# Reading an Antibody Interface on a DUF2283 Protein

We began with an antibody Fv modelled against a DUF2283 domain-containing protein from Halobacteroidaceae, its heavy and light chains lying across the target's strands and neighbouring loops. Every structure here was computed, and every verdict on binding was a prediction from the modelled interface, not a measurement.

The target: MMEIEFKVKVTYDQEADLGYIYLAEICEGEVEYSIKVEDKVLDFDGEGRLLGIEFLDGKAGLPKSLISKLEGEK

The starting design: VH: EVKLVESGGGLVQPGGSLRLACATSGFTFEDYPMSWVRQPPGKALEWLGFINTKENGETTEYSASVKGRFTISRDNSQSSLYLQMNTLRAEDSATYYCARYGPGPFNTLLYWGQGTLVTVSA VL: DIVMTQSPSSLAVSAGEKVTMNCKSSQSLTDPFKSINYLAWYQQKPGQSPKLLIYWADNRLSGVPDRFTGSGSGTDFALTISSVQAEDLAVYYCKQYRKGNTFGGGTKLEIK

Co-folded model of the target and the binder:
Amino acid sequence: MMEIEFKVKVTYDQEADLGYIYLAEICEGEVEYSIKVEDKVLDFDGEGRLLGIEFLDGKAGLPKSLISKLEGEK
Amino acid sequence: EVKLVESGGGLVQPGGSLRLACATSGFTFEDYPMSWVRQPPGKALEWLGFINTKENGETTEYSASVKGRFTISRDNSQSSLYLQMNTLRAEDSATYYCARYGPGPFNTLLYWGQGTLVTVSA
Amino acid sequence: DIVMTQSPSSLAVSAGEKVTMNCKSSQSLTDPFKSINYLAWYQQKPGQSPKLLIYWADNRLSGVPDRFTGSGSGTDFALTISSVQAEDLAVYYCKQYRKGNTFGGGTKLEIK
């Protein structure tokens, strides 16, 4: 079994209730296509690798611990 | 709250230069792409270009109408966006807005400033 | 370059009426998996800055009244206001963001 840990960047706009989780560093033009699943949008590169997740309903879709942490930093 | 305030507009002669600034607050400026959009009086909105985040190298893209004449830059330490406009023409007369994108690579303009008026006239 | 064409250029309706305005792109704004469309709608009231209403063609931004509905796919999109209110007096712009960013010419809505 292989386990690795890495840090991800999470951004959240509290006024618009929009969030994003970066699963990779996203370079200019790297998102080739996106797929919407309910209130989430998955962003992919040209090789089909998942780059990040958009949260269109951030309070309902983001983990509660992340919401609390993002709001606390304000 | 997210706040964008443009400044630096005014009267300038054809062929002249002008530098616009957009002071921002209420968000981590370096994490968001930013754009300039203009609107000539009584006319449609025109996207001029954008500048990417610090993480993505602050790369820029411009519309064909201003490429080579306008330069977008940012100062992340001052949370400020700039538009350097050179070789100005009468058709550059417009209200200039700065705008912030939503989080992530989302390319839709979520917050807008109130605009600053540029008039190019002899 | 993607060209955006809005129609009509203006219209006037009475309060309470249903309004539909159209936006057409010169190239498809739909992703290869036909799940999302790179199209936004903006409202600009007289003397004000533009305001985002709808993104991904049919997603209302938080706080936008539910009388505003975005629809369409491919090259043909529409904004519908189910029961127009006096405060809806504005110019409405579509904007594509699949390749670069391009606004349409706008549709001016007036209330009789």

Numbering runs sequentially along each chain, without an antibody scheme. In the starting model, heavy Arg100 formed a salt bridge with target Asp13, while heavy Pro103, Pro105, Leu110 and Tyr111 settled onto the surrounding surface. Heavy Asp31 and Glu55 paired with target Lys9. The first light loop ran along target Tyr33 to Lys36, and the second reached target Lys36, Val41 and Leu56.

Each candidate was built on the best design so far, which I'll call the parent.

## 1. Heavy R100D

Incorporating heavy R100D was predicted to reduce affinity sharply. The arginine, in the third heavy loop, had formed a salt bridge with target Asp13. Aspartate would put negative charge opposite negative charge, a likely reason for the loss, although this candidate could not be placed reliably on the target. The parent stayed.

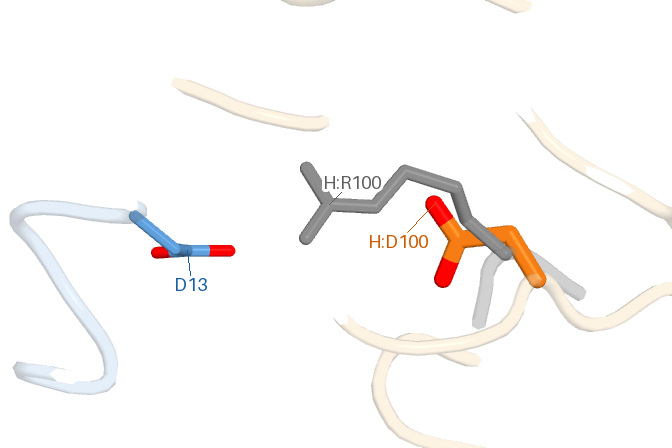
Heavy R100D beside target Asp13, with the old side chain in gray, the new one in orange and the target in blue. These views use one predicted model apiece and draw its polar contacts as dashes; the text counts only contacts that most of the models share.

## 2. Heavy L110R

With the parent as the baseline, heavy L110R lowered predicted affinity for the target. The leucine, further along the same loop, had rested against target Ala16. No dependable arrangement emerged for the arginine, so I can only infer that a long, charged side chain suited this small nonpolar contact poorly. It was not kept.

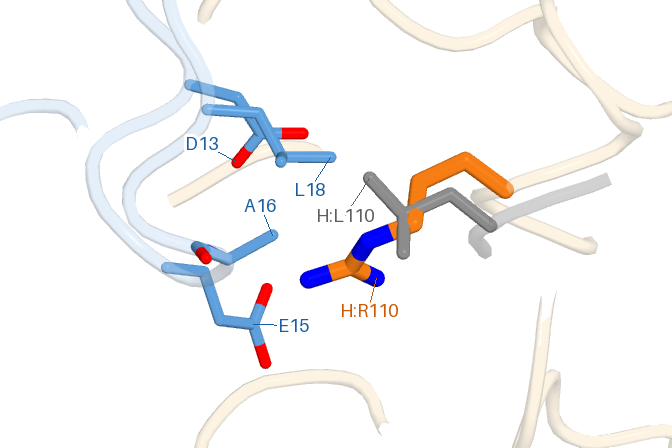
Heavy L110R with target Asp13, Glu15, Ala16 and Leu18.

## 3. Heavy P103L, light D31K and light G100L

What heavy P103L, light D31K and light G100L together did to predicted binding was weaken it greatly. Heavy Pro103 had nestled against target Thr11, Asp13, Leu18 and Gly19. Light Asp31 had only grazed target Ser34, and light Gly100, in the third light loop, had no lasting contact. With the new complex uncertain, this candidate alone could not apportion the blame, and the parent remained.

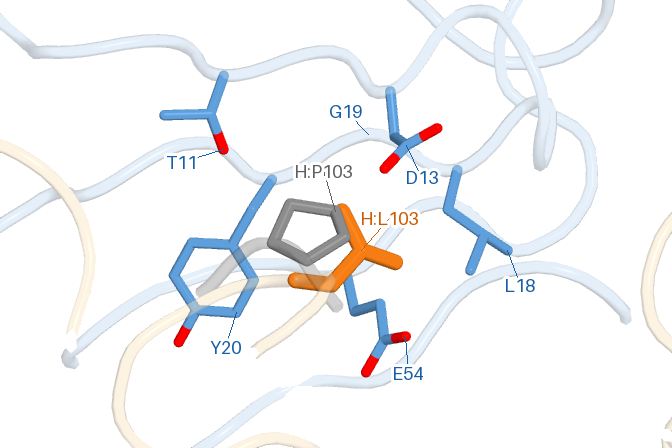
Heavy P103L with target Thr11, Asp13, Leu18, Gly19, Tyr20 and Glu54.

## 4. Heavy P103L

Incorporating heavy P103L by itself was predicted to reduce affinity. Proline is compact and restrains the backbone, so leucine may have crowded the patch around target Leu18 or loosened the third heavy loop; no trustworthy structure showed which. The loss was smaller than in the previous candidate, suggesting that one or both light substitutions had added harm in that setting. We stayed with the starting design.

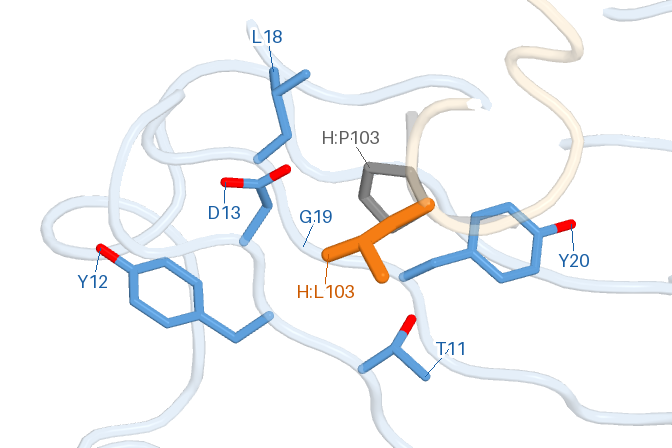
Heavy P103L with target Thr11 to Asp13 and Leu18 to Tyr20.

## 5. Light F33G

With the parent as the baseline, light F33G kept predicted affinity about level. The phenylalanine, in the first light loop, had lain against target Tyr33 and Ile35. Glycine held no stable contact, but light Asp31 now leaned on target Tyr33, perhaps making up the difference. So a conspicuous aromatic contact appeared dispensable. Without a gain, the substitution was not carried forward.

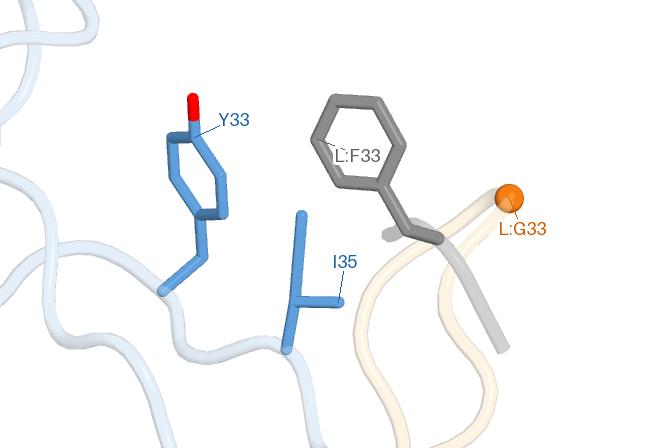
Light F33G with target Tyr33 and Ile35.

## 6. Heavy G104L

What heavy G104L did to modelled binding was weaken it severely. This glycine in the third heavy loop had merely brushed target Thr11, Tyr20 and Tyr22, but faint contact need not mean spare room. Leucine may have been too bulky, or the loop may have needed a backbone shape that glycine adopts easily. The model was too uncertain to say, and the glycine stayed.

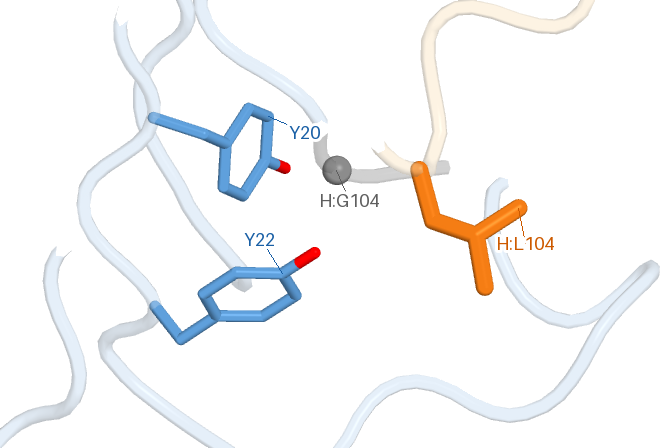
Heavy G104L with target Tyr20 and Tyr22.

## 7. Light N59W

Incorporating light N59W was predicted to boost affinity. The asparagine, in the second light loop, had made a hydrogen bond to target Lys36. Tryptophan instead spread over target Asp39, Leu56 and Asp57 and hydrogen-bonded to the backbone of that leucine. Nearby, light Tyr55 and Leu61 gained contact with target Leu18, and light Tyr55 formed a hydrogen bond to target Glu54.

Tryptophan offers both a broad face and a hydrogen-bond donor, and these target loops apparently had use for both. This candidate became the parent.

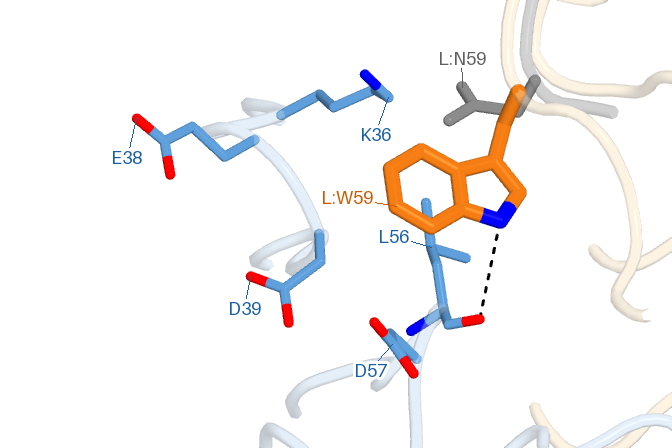
Light N59W with target Lys36, Glu38, Asp39, Leu56 and Asp57.

## 8. Heavy F106N

With the new parent as the baseline, heavy F106N raised predicted affinity. The phenylalanine, in the third heavy loop, had made no consistent contact, and asparagine only skimmed target Val31. Elsewhere, heavy Asn56 came against target Glu28 and light Trp59 against target Lys36, while heavy Pro103 lost touch with target Gly19. Removing the ring may have let the loops resettle, but the local contacts did not explain the gain. The substitution was carried forward.

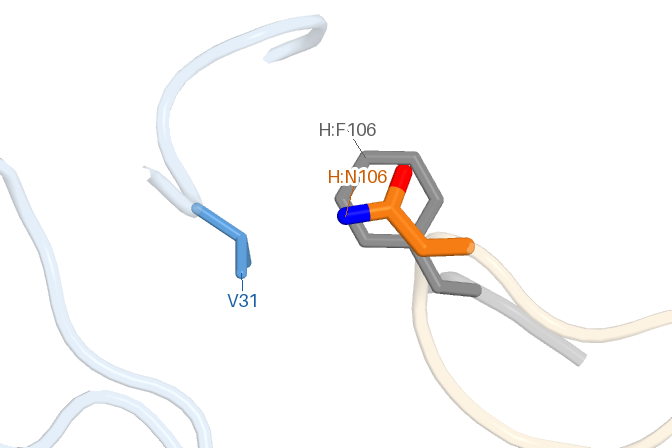
Heavy F106N with target Val31.

## 9. Light K34D

What light K34D did to predicted binding was leave it essentially as it was. Neither lysine nor aspartate engaged the target steadily from this spot in the first light loop, which probably explains why a full charge reversal mattered so little. The parent was unchanged.

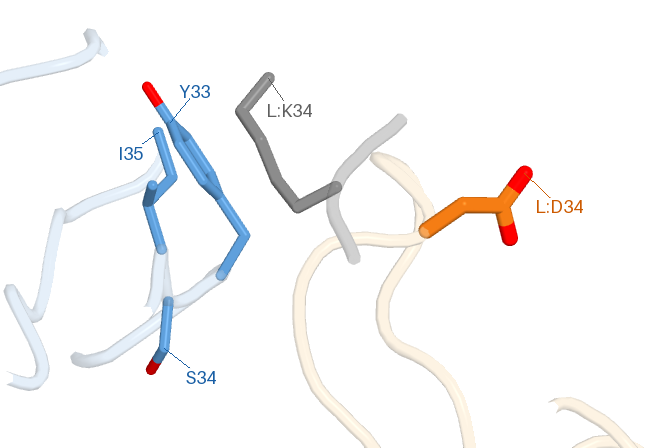
Light K34D with target Tyr33, Ser34 and Ile35.

## 10. Heavy N56M, heavy P103Y and light Y55K

Incorporating heavy N56M, heavy P103Y and light Y55K was predicted to reduce affinity. In the second heavy loop, methionine touched target Glu30 where asparagine had met target Cys27 and Glu28. Heavy Tyr103 kept the proline's contact with target Leu18, added target Tyr20 and hydrogen-bonded to target Asp13. In the framework, light Lys55 formed a salt bridge with target Glu54 and still touched target Leu56, but gave up the tyrosine's contact with target Leu18.

Meanwhile, heavy Arg100 lost its salt bridge to target Asp13, and heavy Thr59 its hydrogen bond to target Glu28. The new contacts may have displaced more valuable ones, though no single substitution could be blamed. None was kept.

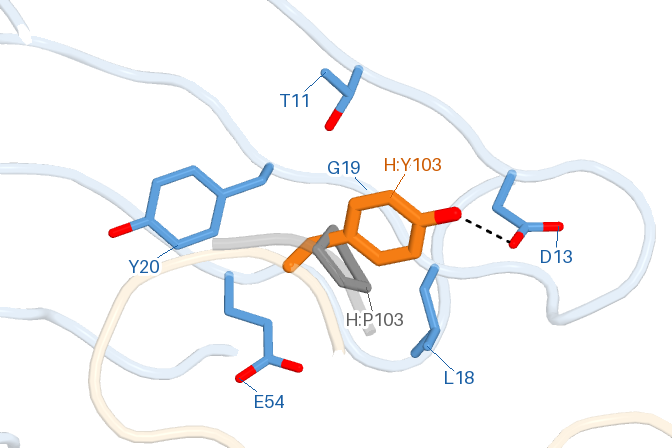
Heavy P103Y with target Thr11, Asp13, Leu18, Gly19, Tyr20 and Glu54.

## 11. Light D31K, K34D and I36V

With the parent as the baseline, light D31K, K34D and I36V together raised predicted affinity. Light Lys31 hydrogen-bonded to the backbone of target Glu32, where the aspartate had hardly reached target Ser34. Light Asp34, unlike the lysine before it, lay against target Tyr33 and hydrogen-bonded to the backbone of target Ser34. Light Val36 retained the isoleucine's contacts with target Ser34 and Lys36 but lost target Val41. Light Ser35 also gained a backbone-to-backbone hydrogen bond with target Ser34.

My reading is that the loop fitted more closely along the target strand. Light K34D alone had been neutral, so the gain apparently needed at least one of its companions. All three passed into the new parent.

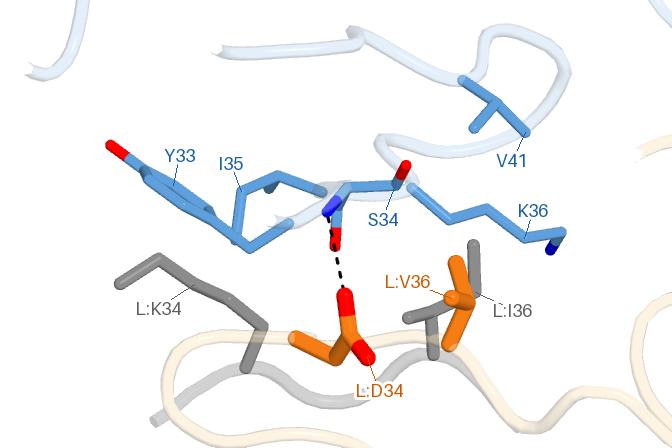
Light I36V and K34D with target Tyr33 to Lys36 and Val41.

## 12. Heavy L110Y

What heavy L110Y did to computed binding was weaken it. Tyrosine preserved the leucine's contact with target Ala16 and added target Leu18. However, light Tyr55 and Trp56 lost their hydrogen bonds to target Glu54, and light Tyr55 no longer rested on it. The larger ring seemingly disturbed the neighbouring light chain contacts. As with arginine earlier, something bigger and more polar fared worse, and leucine stayed.

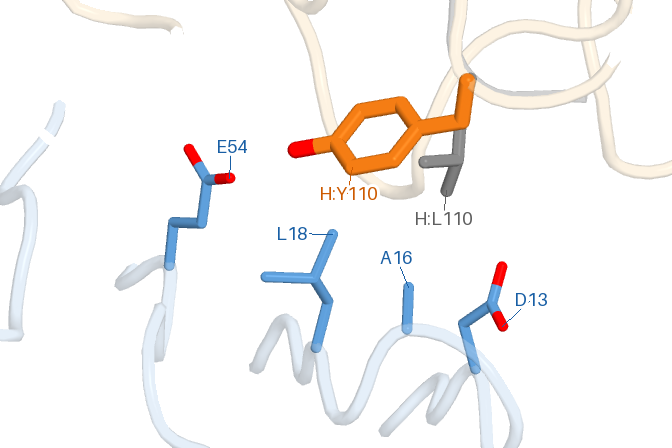
Heavy L110Y with target Asp13, Ala16, Leu18 and Glu54.

## 13. Light F33Q

Incorporating light F33Q was not predicted to alter affinity appreciably. Glutamine lay against target Tyr33, as phenylalanine had. Together with the earlier glycine result, that suggested a tolerant position with no particular need for a ring. The parent kept its phenylalanine.

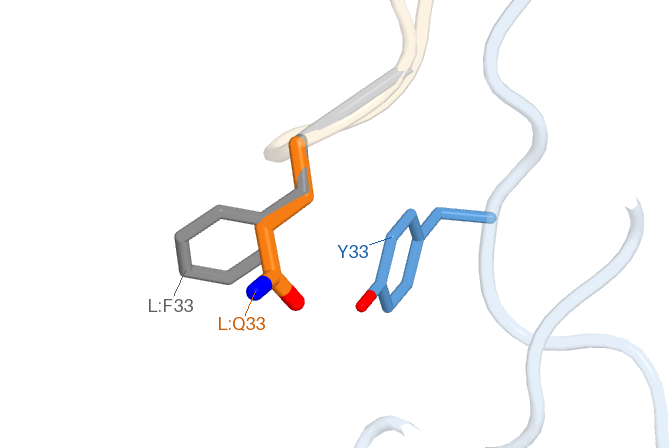
Light F33Q with target Tyr33.

## 14. Heavy N56K, heavy R100E and light D58Y

With the parent as the baseline, heavy N56K, heavy R100E and light D58Y lowered predicted affinity steeply. Heavy Lys56 settled on target Ile26, where asparagine had only skirted target Ile26 to Glu28. Heavy Glu100 and light Tyr58 found no lasting partners, giving up the salt bridges to target Asp13 and Lys36, respectively. Heavy Glu55 moved onto target Ile26 and away from the like charge of target Glu25, but heavy Thr59 lost target Glu28 and heavy Pro105 lost target Ile26.

The broken salt bridges were plausible causes, in keeping with heavy R100D, though this candidate isolated neither. It was set aside.

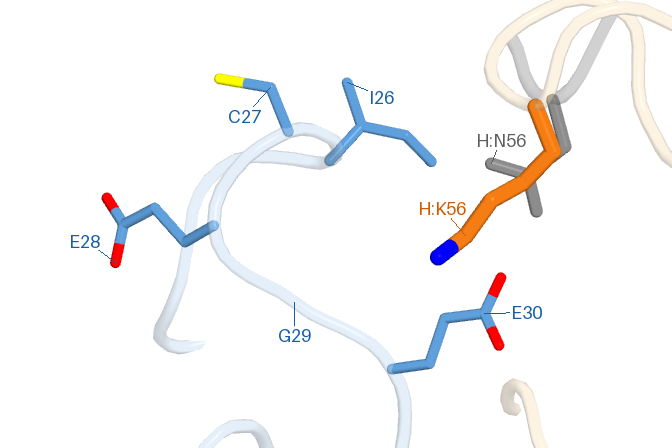
Heavy N56K with the target stretch from Ile26 to Glu30.

## 15. Light V36N

What light V36N did to predicted binding was weaken it greatly. Valine had sat against target Ser34 and Lys36. Asparagine hydrogen-bonded to the backbone of both, yet its neighbours suffered: light Lys31 lost its bond to target Glu32, and light Ser35 lost its backbone pairing with target Ser34 and its contact with target Ile35. A polar side chain here may have competed for the strand's backbone, whereas isoleucine and valine simply rested against it. The valine stayed.

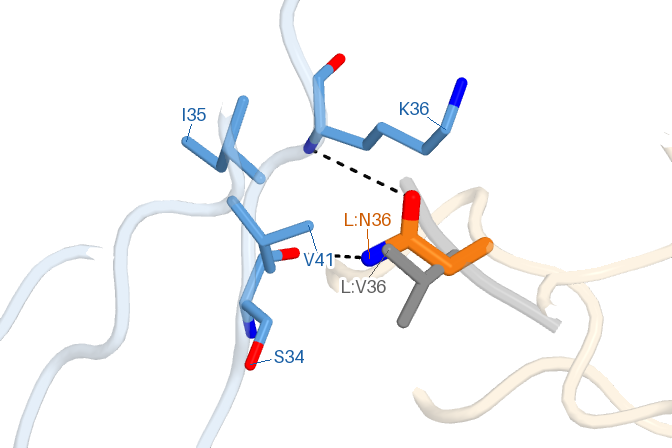
Light V36N with target Ser34, Ile35, Lys36 and Val41.

## The resulting design and what the target wants

The best design was candidate 11, carrying heavy F106N and light D31K, K34D, I36V and N59W. It was predicted to bind far better than the start, and its interface was modelled with confidence.

Its sequence: VH: EVKLVESGGGLVQPGGSLRLACATSGFTFEDYPMSWVRQPPGKALEWLGFINTKENGETTEYSASVKGRFTISRDNSQSSLYLQMNTLRAEDSATYYCARYGPGPNNTLLYWGQGTLVTVSA VL: DIVMTQSPSSLAVSAGEKVTMNCKSSQSLTKPFDSVNYLAWYQQKPGQSPKLLIYWADWRLSGVPDRFTGSGSGTDFALTISSVQAEDLAVYYCKQYRKGNTFGGGTKLEIK

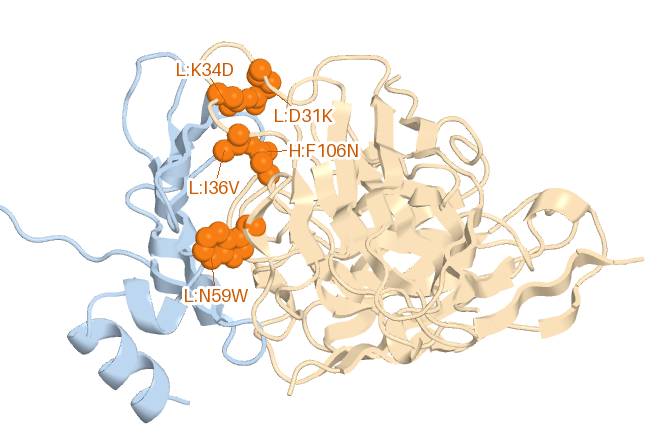
The whole final complex, with the target in pale blue, the binder in pale orange and the side chains changed from the start as orange spheres.

So what should we take away? On the heavy chain, the predictions favored a positive Arg100 opposite target Asp13, compact Pro103 and Gly104 near the strands, and a modest nonpolar Leu110 at target Ala16. They also preferred asparagine to phenylalanine at heavy position 106, for unclear reasons. Heavy Glu55, Thr59, Pro105, Asn107 and Tyr111 contributed contacts but were never varied.

On the light chain, they favored a broad aromatic Trp59 over target Leu56, alongside Tyr55 and Trp56, with acidic light Asp58 facing target Lys36, though those neighbours were never tested singly. They also favored a first loop hydrogen-bonded to the target backbone, with light Lys31, Asp34 and a small nonpolar Val36 taken as a set. Light position 33 was forgiving.

The predictions argued against acid at heavy position 100, extra bulk at heavy positions 103, 104 and 110, and asparagine at light position 36. Above all, they favored new contacts that left the established salt bridges and backbone hydrogen bonds in place.